Mutations in a minibinder against small ribosomal subunit protein bS6

Target sequence: MRHYEIVFMVHPDQSEQVAGMIERYTGSITEAGGTIHRLEDWGRRQMAYPINKLHKAHYVLMNVESEQAVIDELETAFRYNDAVLRNMIMRTKAAITEPSVMMKAKEERSAKREDAAPRAEEAAAE

Starting binder sequence: SRRERLLKKGAKAYKKFLKENPDEKPNAESLYMVAVQFMQDNKAKLSDVGFTSAESLFEYFKKQQ

A model of the two together, with the target as the first chain:
């Protein structure tokens, strides 16, 4: 098995389907004997530059340990899923479990913003 | 080299993004977003430019600012 870092960008109108995508993609990995070392749902975020006049996308970060065949299938799934605007799959040398800089910024923003309570309550319900 | 050319293009894209979007703050979040999106759009692999994660690429771009 090898370590991978995956980022994918989902069309903002399909944001409600992201949880299901995550479950399906991570399920495919774990059922084949892989491991999910880090999973971060960044939510809808402003893109660095527009894609097809879209200014926001829903971003997901995953660090996984998986067989290459499963990752190849995932890459194909991204390519044929019209809701996935962009993806990046990259081999890494080791598992990455530490929260990303994006999650640190999200945590600060959620703690500061009062109207983030519905999402923060769902994340914090654990 | 291809690595140097891609990295220079990435740093230039970030400067352009900040210049064109003055409300955007030069922070880790915006820099990471540019790095990921730019690399995908140019079909570049991080291994081709000698980085082992998107975060290491982000730190490299940060130093170029």
């Amino acid at each position: 098995m090898r370590h991978y870092e995956i980022v994918f960008m989902v069309h903002p109108d399909q944001s409600e389907q992201v949880a299901g995508m995550i479950e399906r993609y991570t399920g495919s990995i774990t059922e084949a004997g892989g491991t999910i070392h880090r999973l971060e749902d960044w939510g809808r975020r402003q893109m660095a530059y527009p894609i097809n006049k879209l200014h926001k996308a829903h971003y997901v970060l995953m660090n996984v340990e998986s067989e290459q065949a499963v990752i190849d299938e995932l890459e194909t799934a991204f390519r044929y899923n019209d809701a996935v605007l962009r993806n990046m799959i990259m081999r890494t040398k080791a598992a990455i479990t530490e929260p990303s800089v994006m999650m640190k910024a999200k945590e600060e923003r959620s703690a500061k913003r009062e109207d983030a309570a519905p999402r923060a309550e769902e994340a914090a319900a654990e | 080299s291809r690595r140097e050319r891609l990295l220079k293009k990435g740093a230039k894209a970030y400067k352009k993004f900040l210049k064109e979007n003055p409300d955007e703050k030069p922070n880790a979040e915006s820099l990471y977003m540019v790095a990921v999106q730019f690399m995908q759009d140019n079909k570049a692999k991080l291994s081709d430019v000698g980085f082992t994660s998107a975060e290491s690429l982000f730190e490299y771009f940060k130093k170029q600012q």

The site on bS6 comprised a strand surface (V7, W42, R45, Y59, R86 to M90), a loop (A48, Y49) and a helix (V101, M102). Helix 2 of the 65-residue starting binder supplied most of the contacts, with a few from helices 1 and 3. All structures and reported effects on binding came from computation, and none was measured. Each mutant was compared with the baseline, the best design up to that point.

1. A to G at position 54 altered a helix 3 residue that grazed target E5 and M88. The mutant ranked about the same as the baseline. Glycine brushed target M90, and the binder moved, its E29 trading a salt bridge with target R45 for contacts with target W42, S100 and V101. The alanine methyl group apparently contributed little.

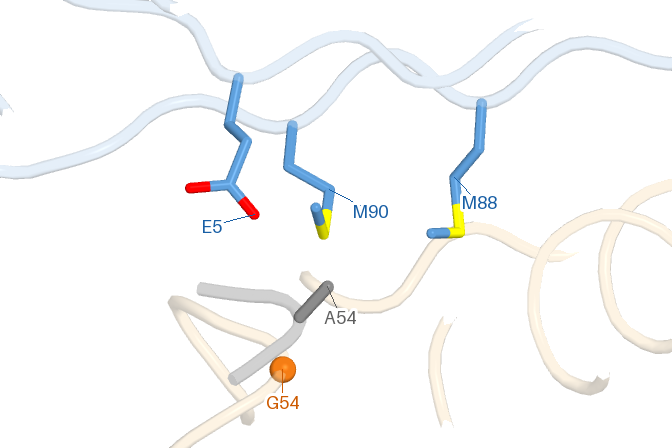
A to G at position 54 near target E5, M88 and M90, with the old side chain in gray, the new in orange and target residues in blue. Throughout, dashed lines are the polar contacts of just the one model drawn; the text counts only contacts that most of the models share.

2. A to Y at position 54 put an aromatic ring in place of the same methyl group beside target E5 and M88. The ranking was essentially unchanged. Tyrosine rested against target M88, but this position seemed largely indifferent to side-chain size.

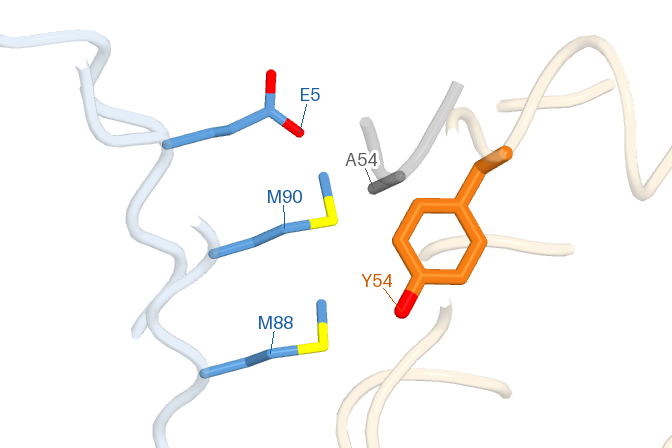
A to Y at position 54, with target E5, M88 and M90.

3. Q to F at position 37 replaced a helix 2 glutamine that lay against target A48 and Y49 and hydrogen-bonded to their backbone. The mutant ranked worse. It could not be placed reliably on the target, so its contacts were uncertain. Phenylalanine has no amide, and losing those hydrogen bonds was a likely cause.

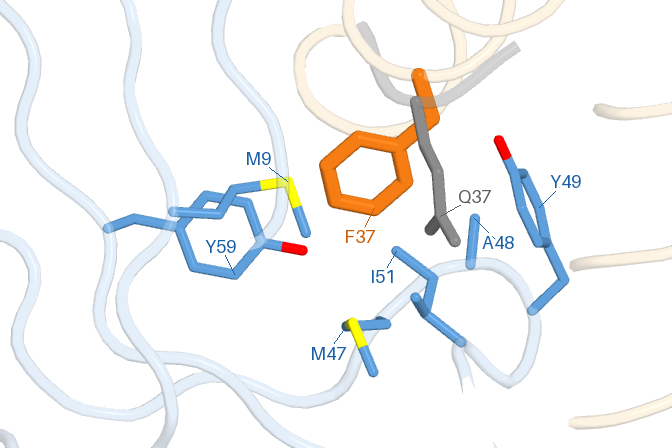
Q to F at position 37, with target residues including A48, Y49 and Y59.

4. E to W at position 55 changed a helix 3 residue that formed a salt bridge with target R38. This mutant ranked level with the baseline. Tryptophan made no consistent target contact, while binder Y32 gained contacts with target E5 and M90. The salt bridge appeared dispensable, as exposed ion pairs often are.

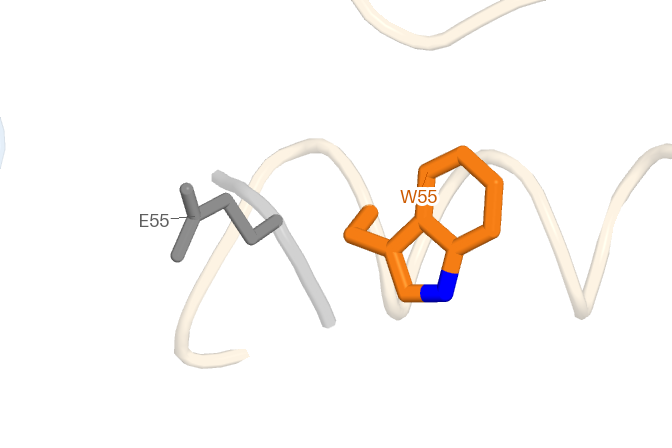
E to W at position 55, with the old binder overlaid on the new pose and no target residue near enough to draw.

5. T to L at position 52 affected a loop residue in marginal contact with target M90, R91 and T92. The ranking held about steady. Leucine only skimmed target M90 and R91, probably burying too little surface to matter.

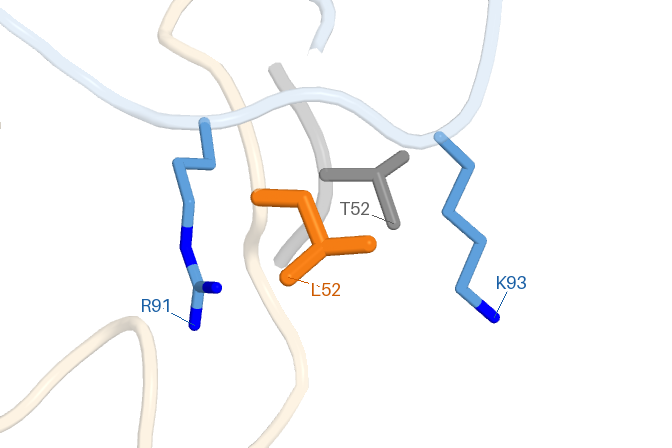
T to L at position 52, with target R91 and K93.

6. Q to Y at position 37 substituted a ring bearing a hydroxyl for the glutamine bonded to the backbone of target A48 and Y49. The design ranked worse, again without a dependable binding arrangement. Together with the phenylalanine result, this suggested that a rigid ring could not reproduce the geometry of the flexible amide, even with a polar tip.

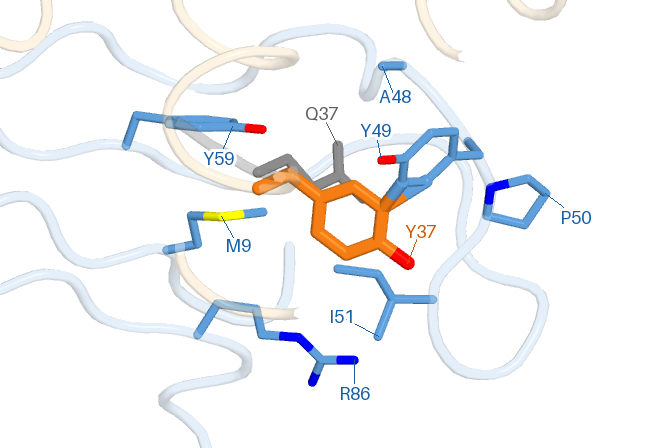
Q to Y at position 37, with target residues including A48, Y49 and R86.

7. L to W at position 46 enlarged a helix 2 residue that leaned on target M90. No clear change in rank followed. Tryptophan reached both M88 and M90 of the target, but the wider contact brought no predicted benefit, so the starting design remained the baseline.

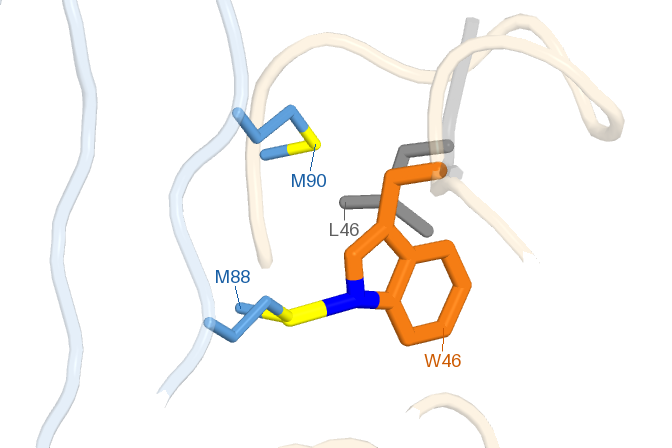
L to W at position 46, with target M88 and M90.

8. A to L at position 13 lengthened a helix 1 residue that had no consistent target contact. The mutant ranked better and became the baseline. Leucine reached target A48 and Y49, and the binder repositioned, with its E24 replacing its E29 as the salt-bridge partner of target R45. The gain probably came from covering nonpolar loop surface beyond the reach of alanine, although the rearrangement may have contributed.

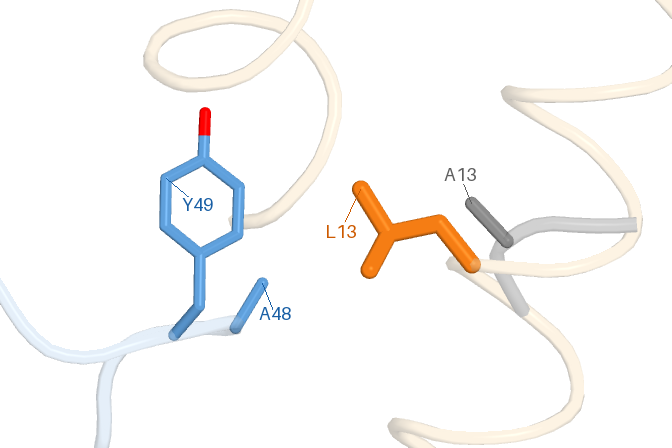
A to L at position 13, with target A48 and Y49.

9. N to E at position 27 introduced a charge at a loop residue that brushed target V101. It ranked worse than the new baseline. Glutamate found no lasting partner, and the binder lost its E24 salt bridge to target R45 and its L13 contact with target A48. Asparagine often stabilizes the start of a helix, so its removal may have disturbed the positioning of helix 2.

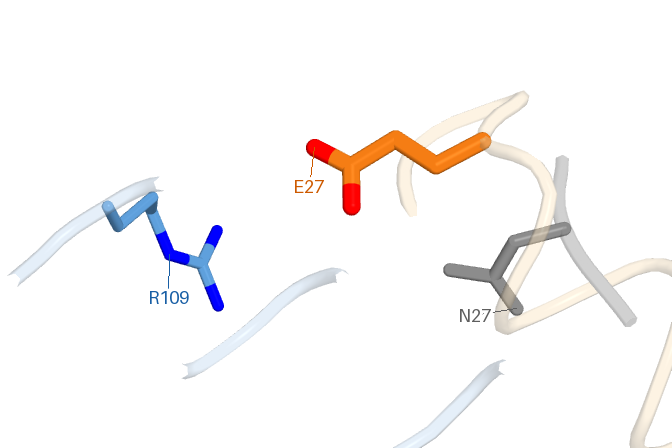
N to E at position 27 near target R109, with the old binder overlaid on the new pose.

10. F to T at position 38 shrank a helix 2 residue that only grazed target Y49. The result ranked worse. Threonine kept that faint contact, while binder Q37 gained contact with target A48 and binder L13 lost it. Phenylalanine may have supported the binder's own fold, a role poorly suited to a small, beta-branched residue.

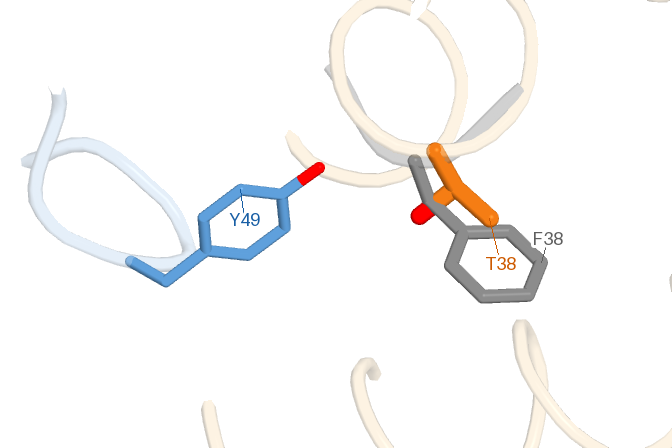
F to T at position 38, with target Y49.

11. Q to M at position 40 replaced a helix 2 residue that contacted target R86 and hydrogen-bonded to the backbone of target N87. This mutant ranked far better, and the mutation joined L13 in the baseline. Methionine nestled among target V7, M9, R86, N87 and M88. The binder also shifted, its N21 hydrogen-bonding to target Q46 and its E29 taking back target R45 from its E24. Filling a largely hydrophobic patch with a flexible nonpolar chain evidently outweighed the lost hydrogen bond.

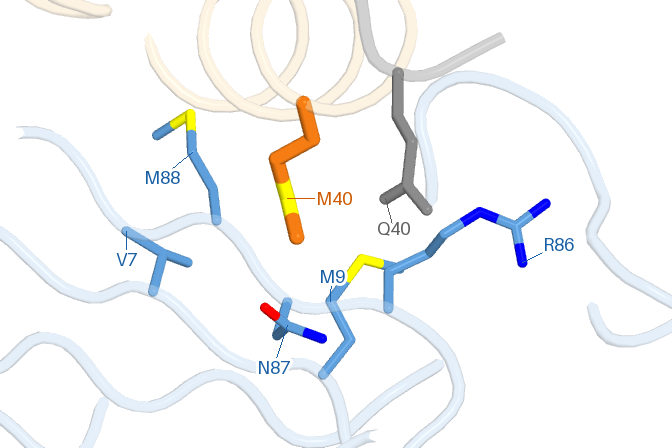
Q to M at position 40 among target V7, M9, R86, N87 and M88, with the old binder overlaid on the new pose.

12. T to D at position 52 placed a negative charge on the loop residue that now skimmed only target M90. The mutant ranked alongside the baseline. Aspartate kept the same slight contact and presumably stayed exposed to solvent.

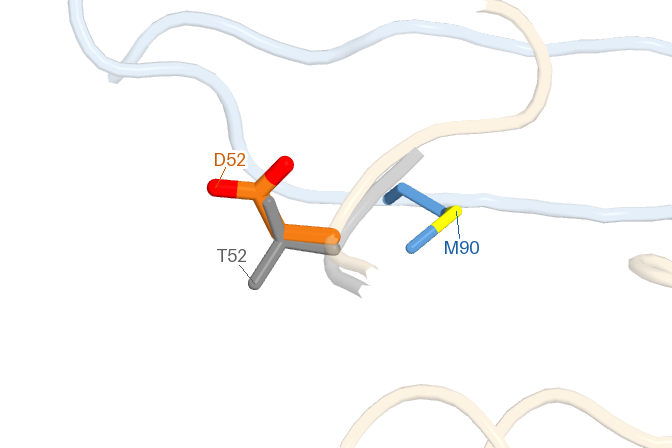
T to D at position 52, with target M90.

13. Y to F at position 32 removed the hydroxyl from a helix 2 residue set against target W42, V101 and M102. The mutant ranked far worse. Phenylalanine retained those contacts. Elsewhere, binder K43 lost its hydrogen bond to the backbone of target I89, and binder E55 approached the like-charged target E5 while pairing with target R38. The hydroxyl may have helped set the binder's orientation, but the local contacts did not explain so large a drop.

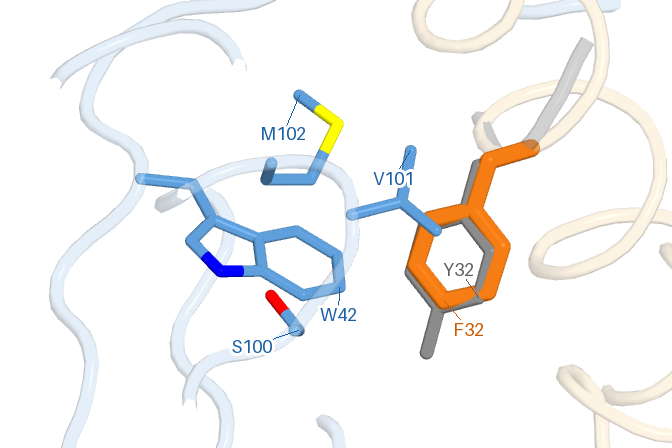
Y to F at position 32, with target W42, S100, V101 and M102.

14. E to S at position 29 shortened a helix 2 residue that formed salt bridges with target R45 and R109 and touched target M102 and A105. The ranking was about the same. Serine kept only the M102 contact. These ion pairs probably repaid little more than the cost of shedding water from the charged groups.

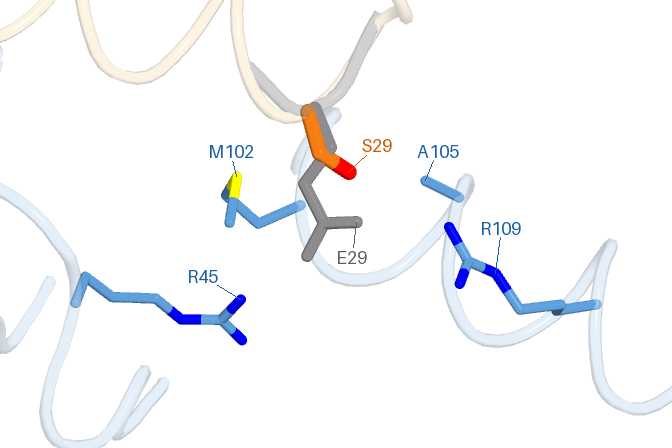
E to S at position 29, with target R45, M102, A105 and R109.

15. M to L at position 39 put a branched side chain where a helix 2 methionine lay across target M88 and M90. It ranked worse. Leucine touched the same residues, and the binder even gained contacts elsewhere, including V36 with target V7. The contacts left the decline unexplained, though the longer, more flexible methionine may have fitted more closely.

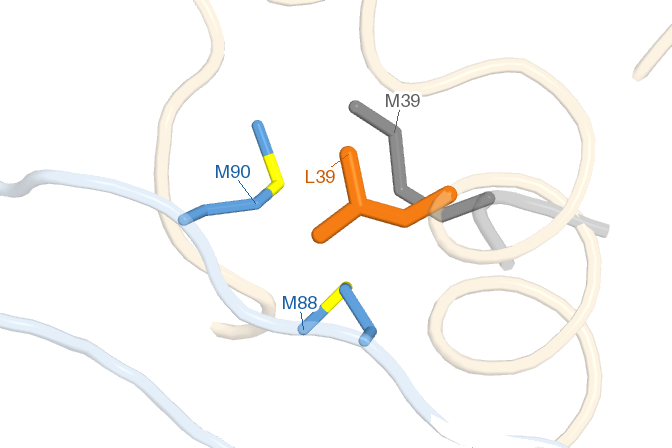
M to L at position 39, with target M88 and M90.

16. L to D at position 13 exchanged the leucine resting on target Y49 for a short acidic residue. The design ranked far worse. Aspartate scarcely reached Y49, so the mutation probably both removed hydrophobic packing and left a charge beside a nonpolar surface.

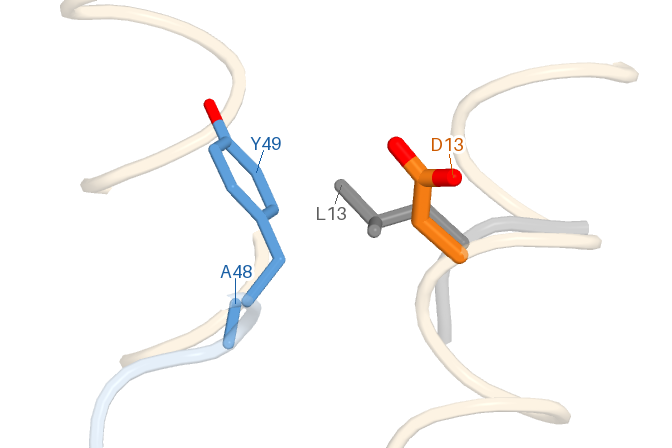
L to D at position 13, with target A48 and Y49.

17. L to F at position 13 brought an aromatic ring to the same contact with target Y49. This mutant also ranked far worse. Phenylalanine touched target A48 and Y49, but the hydrogen bond from the backbone of binder Q37 to target Y49 disappeared. Hydrophobicity alone was thus insufficient, and the bulkier ring may have crowded the target loop.

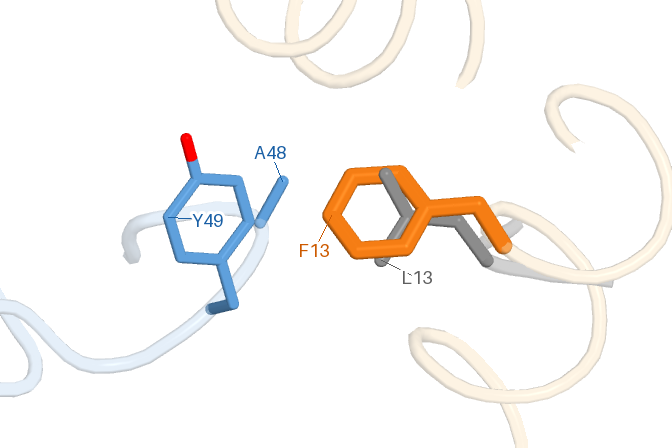
L to F at position 13, with target A48 and Y49.

18. A to L at position 28 enlarged a helix 2 residue in light contact with target V101. It ranked far worse than the baseline. Leucine still only brushed V101, and the contacts offered no explanation. One possibility was a lack of room within the binder's own fold.

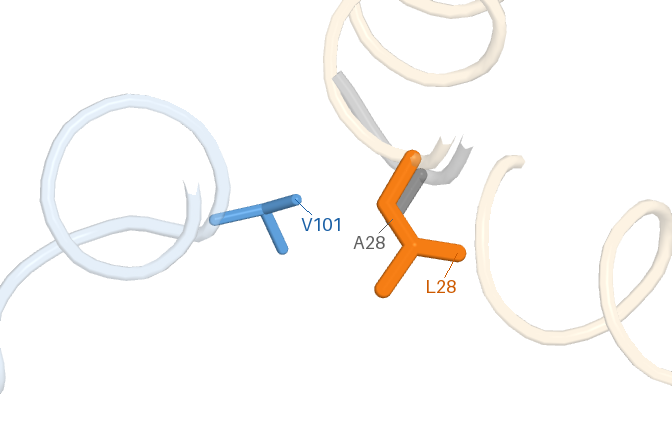
A to L at position 28, with target V101.

19. T to Y at position 52 set a large ring in the loop position that grazed target M90. The ranking showed no real change. Like leucine and aspartate, tyrosine remained marginal to the interface, consistent with a tolerant edge position.

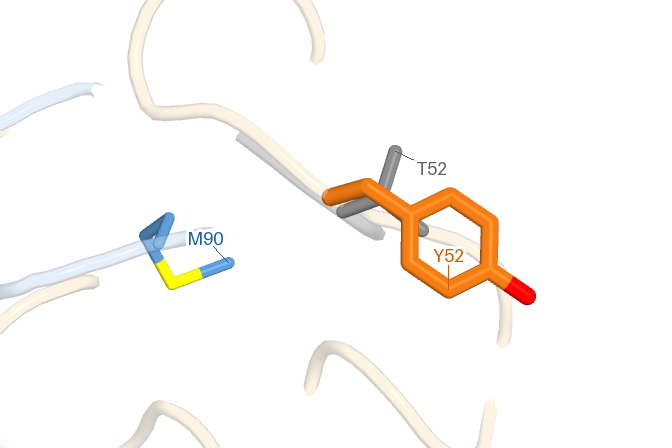
T to Y at position 52, with target M90.

The best design overall was mutant 11, which carried A to L at position 13 and Q to M at position 40. It ranked far better than the starting design, and its interface was predicted with confidence.

Final binder sequence: SRRERLLKKGAKLYKKFLKENPDEKPNAESLYMVAVQFMMDNKAKLSDVGFTSAESLFEYFKKQQ

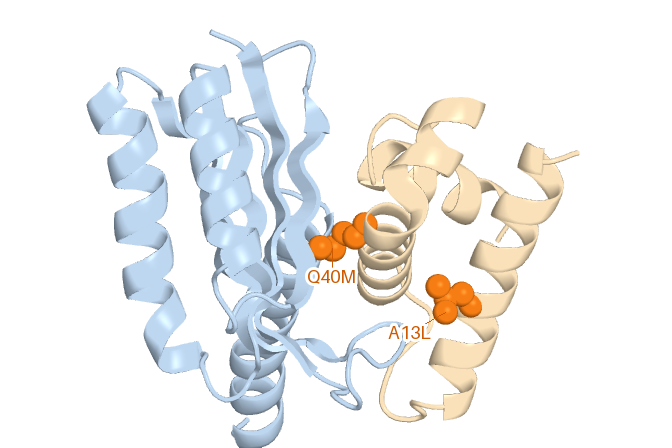
The final complex, with the target in pale blue, the binder in pale orange and the mutated side chains, L13 and M40, as orange spheres.

The predictions favored a binder whose helix 2 covered the target's hydrophobic strand surface with flexible nonpolar side chains: M40 against target V7, M9 and M88, and M39 across target M88 and M90. At the target's A48 and Y49 loop, they favored a medium-sized aliphatic residue, leucine, at binder position 13, and glutamine at 37 to hydrogen-bond with the backbone. Against target W42, V101 and M102, they preferred tyrosine, with its hydroxyl, at binder position 32. Binder F17, M33 and D41 also contributed contacts but were not tested.

The predictions argued against aromatic rings at binder positions 13 and 37, aspartate at 13, phenylalanine at 32 and leucine at 39. They also favored retaining binder N27, A28 and F38, despite their slight contact with the target. The salt bridges from binder positions 29 and 55 appeared optional, and added bulk at 46, 52 or 54 brought no gain in predicted binding.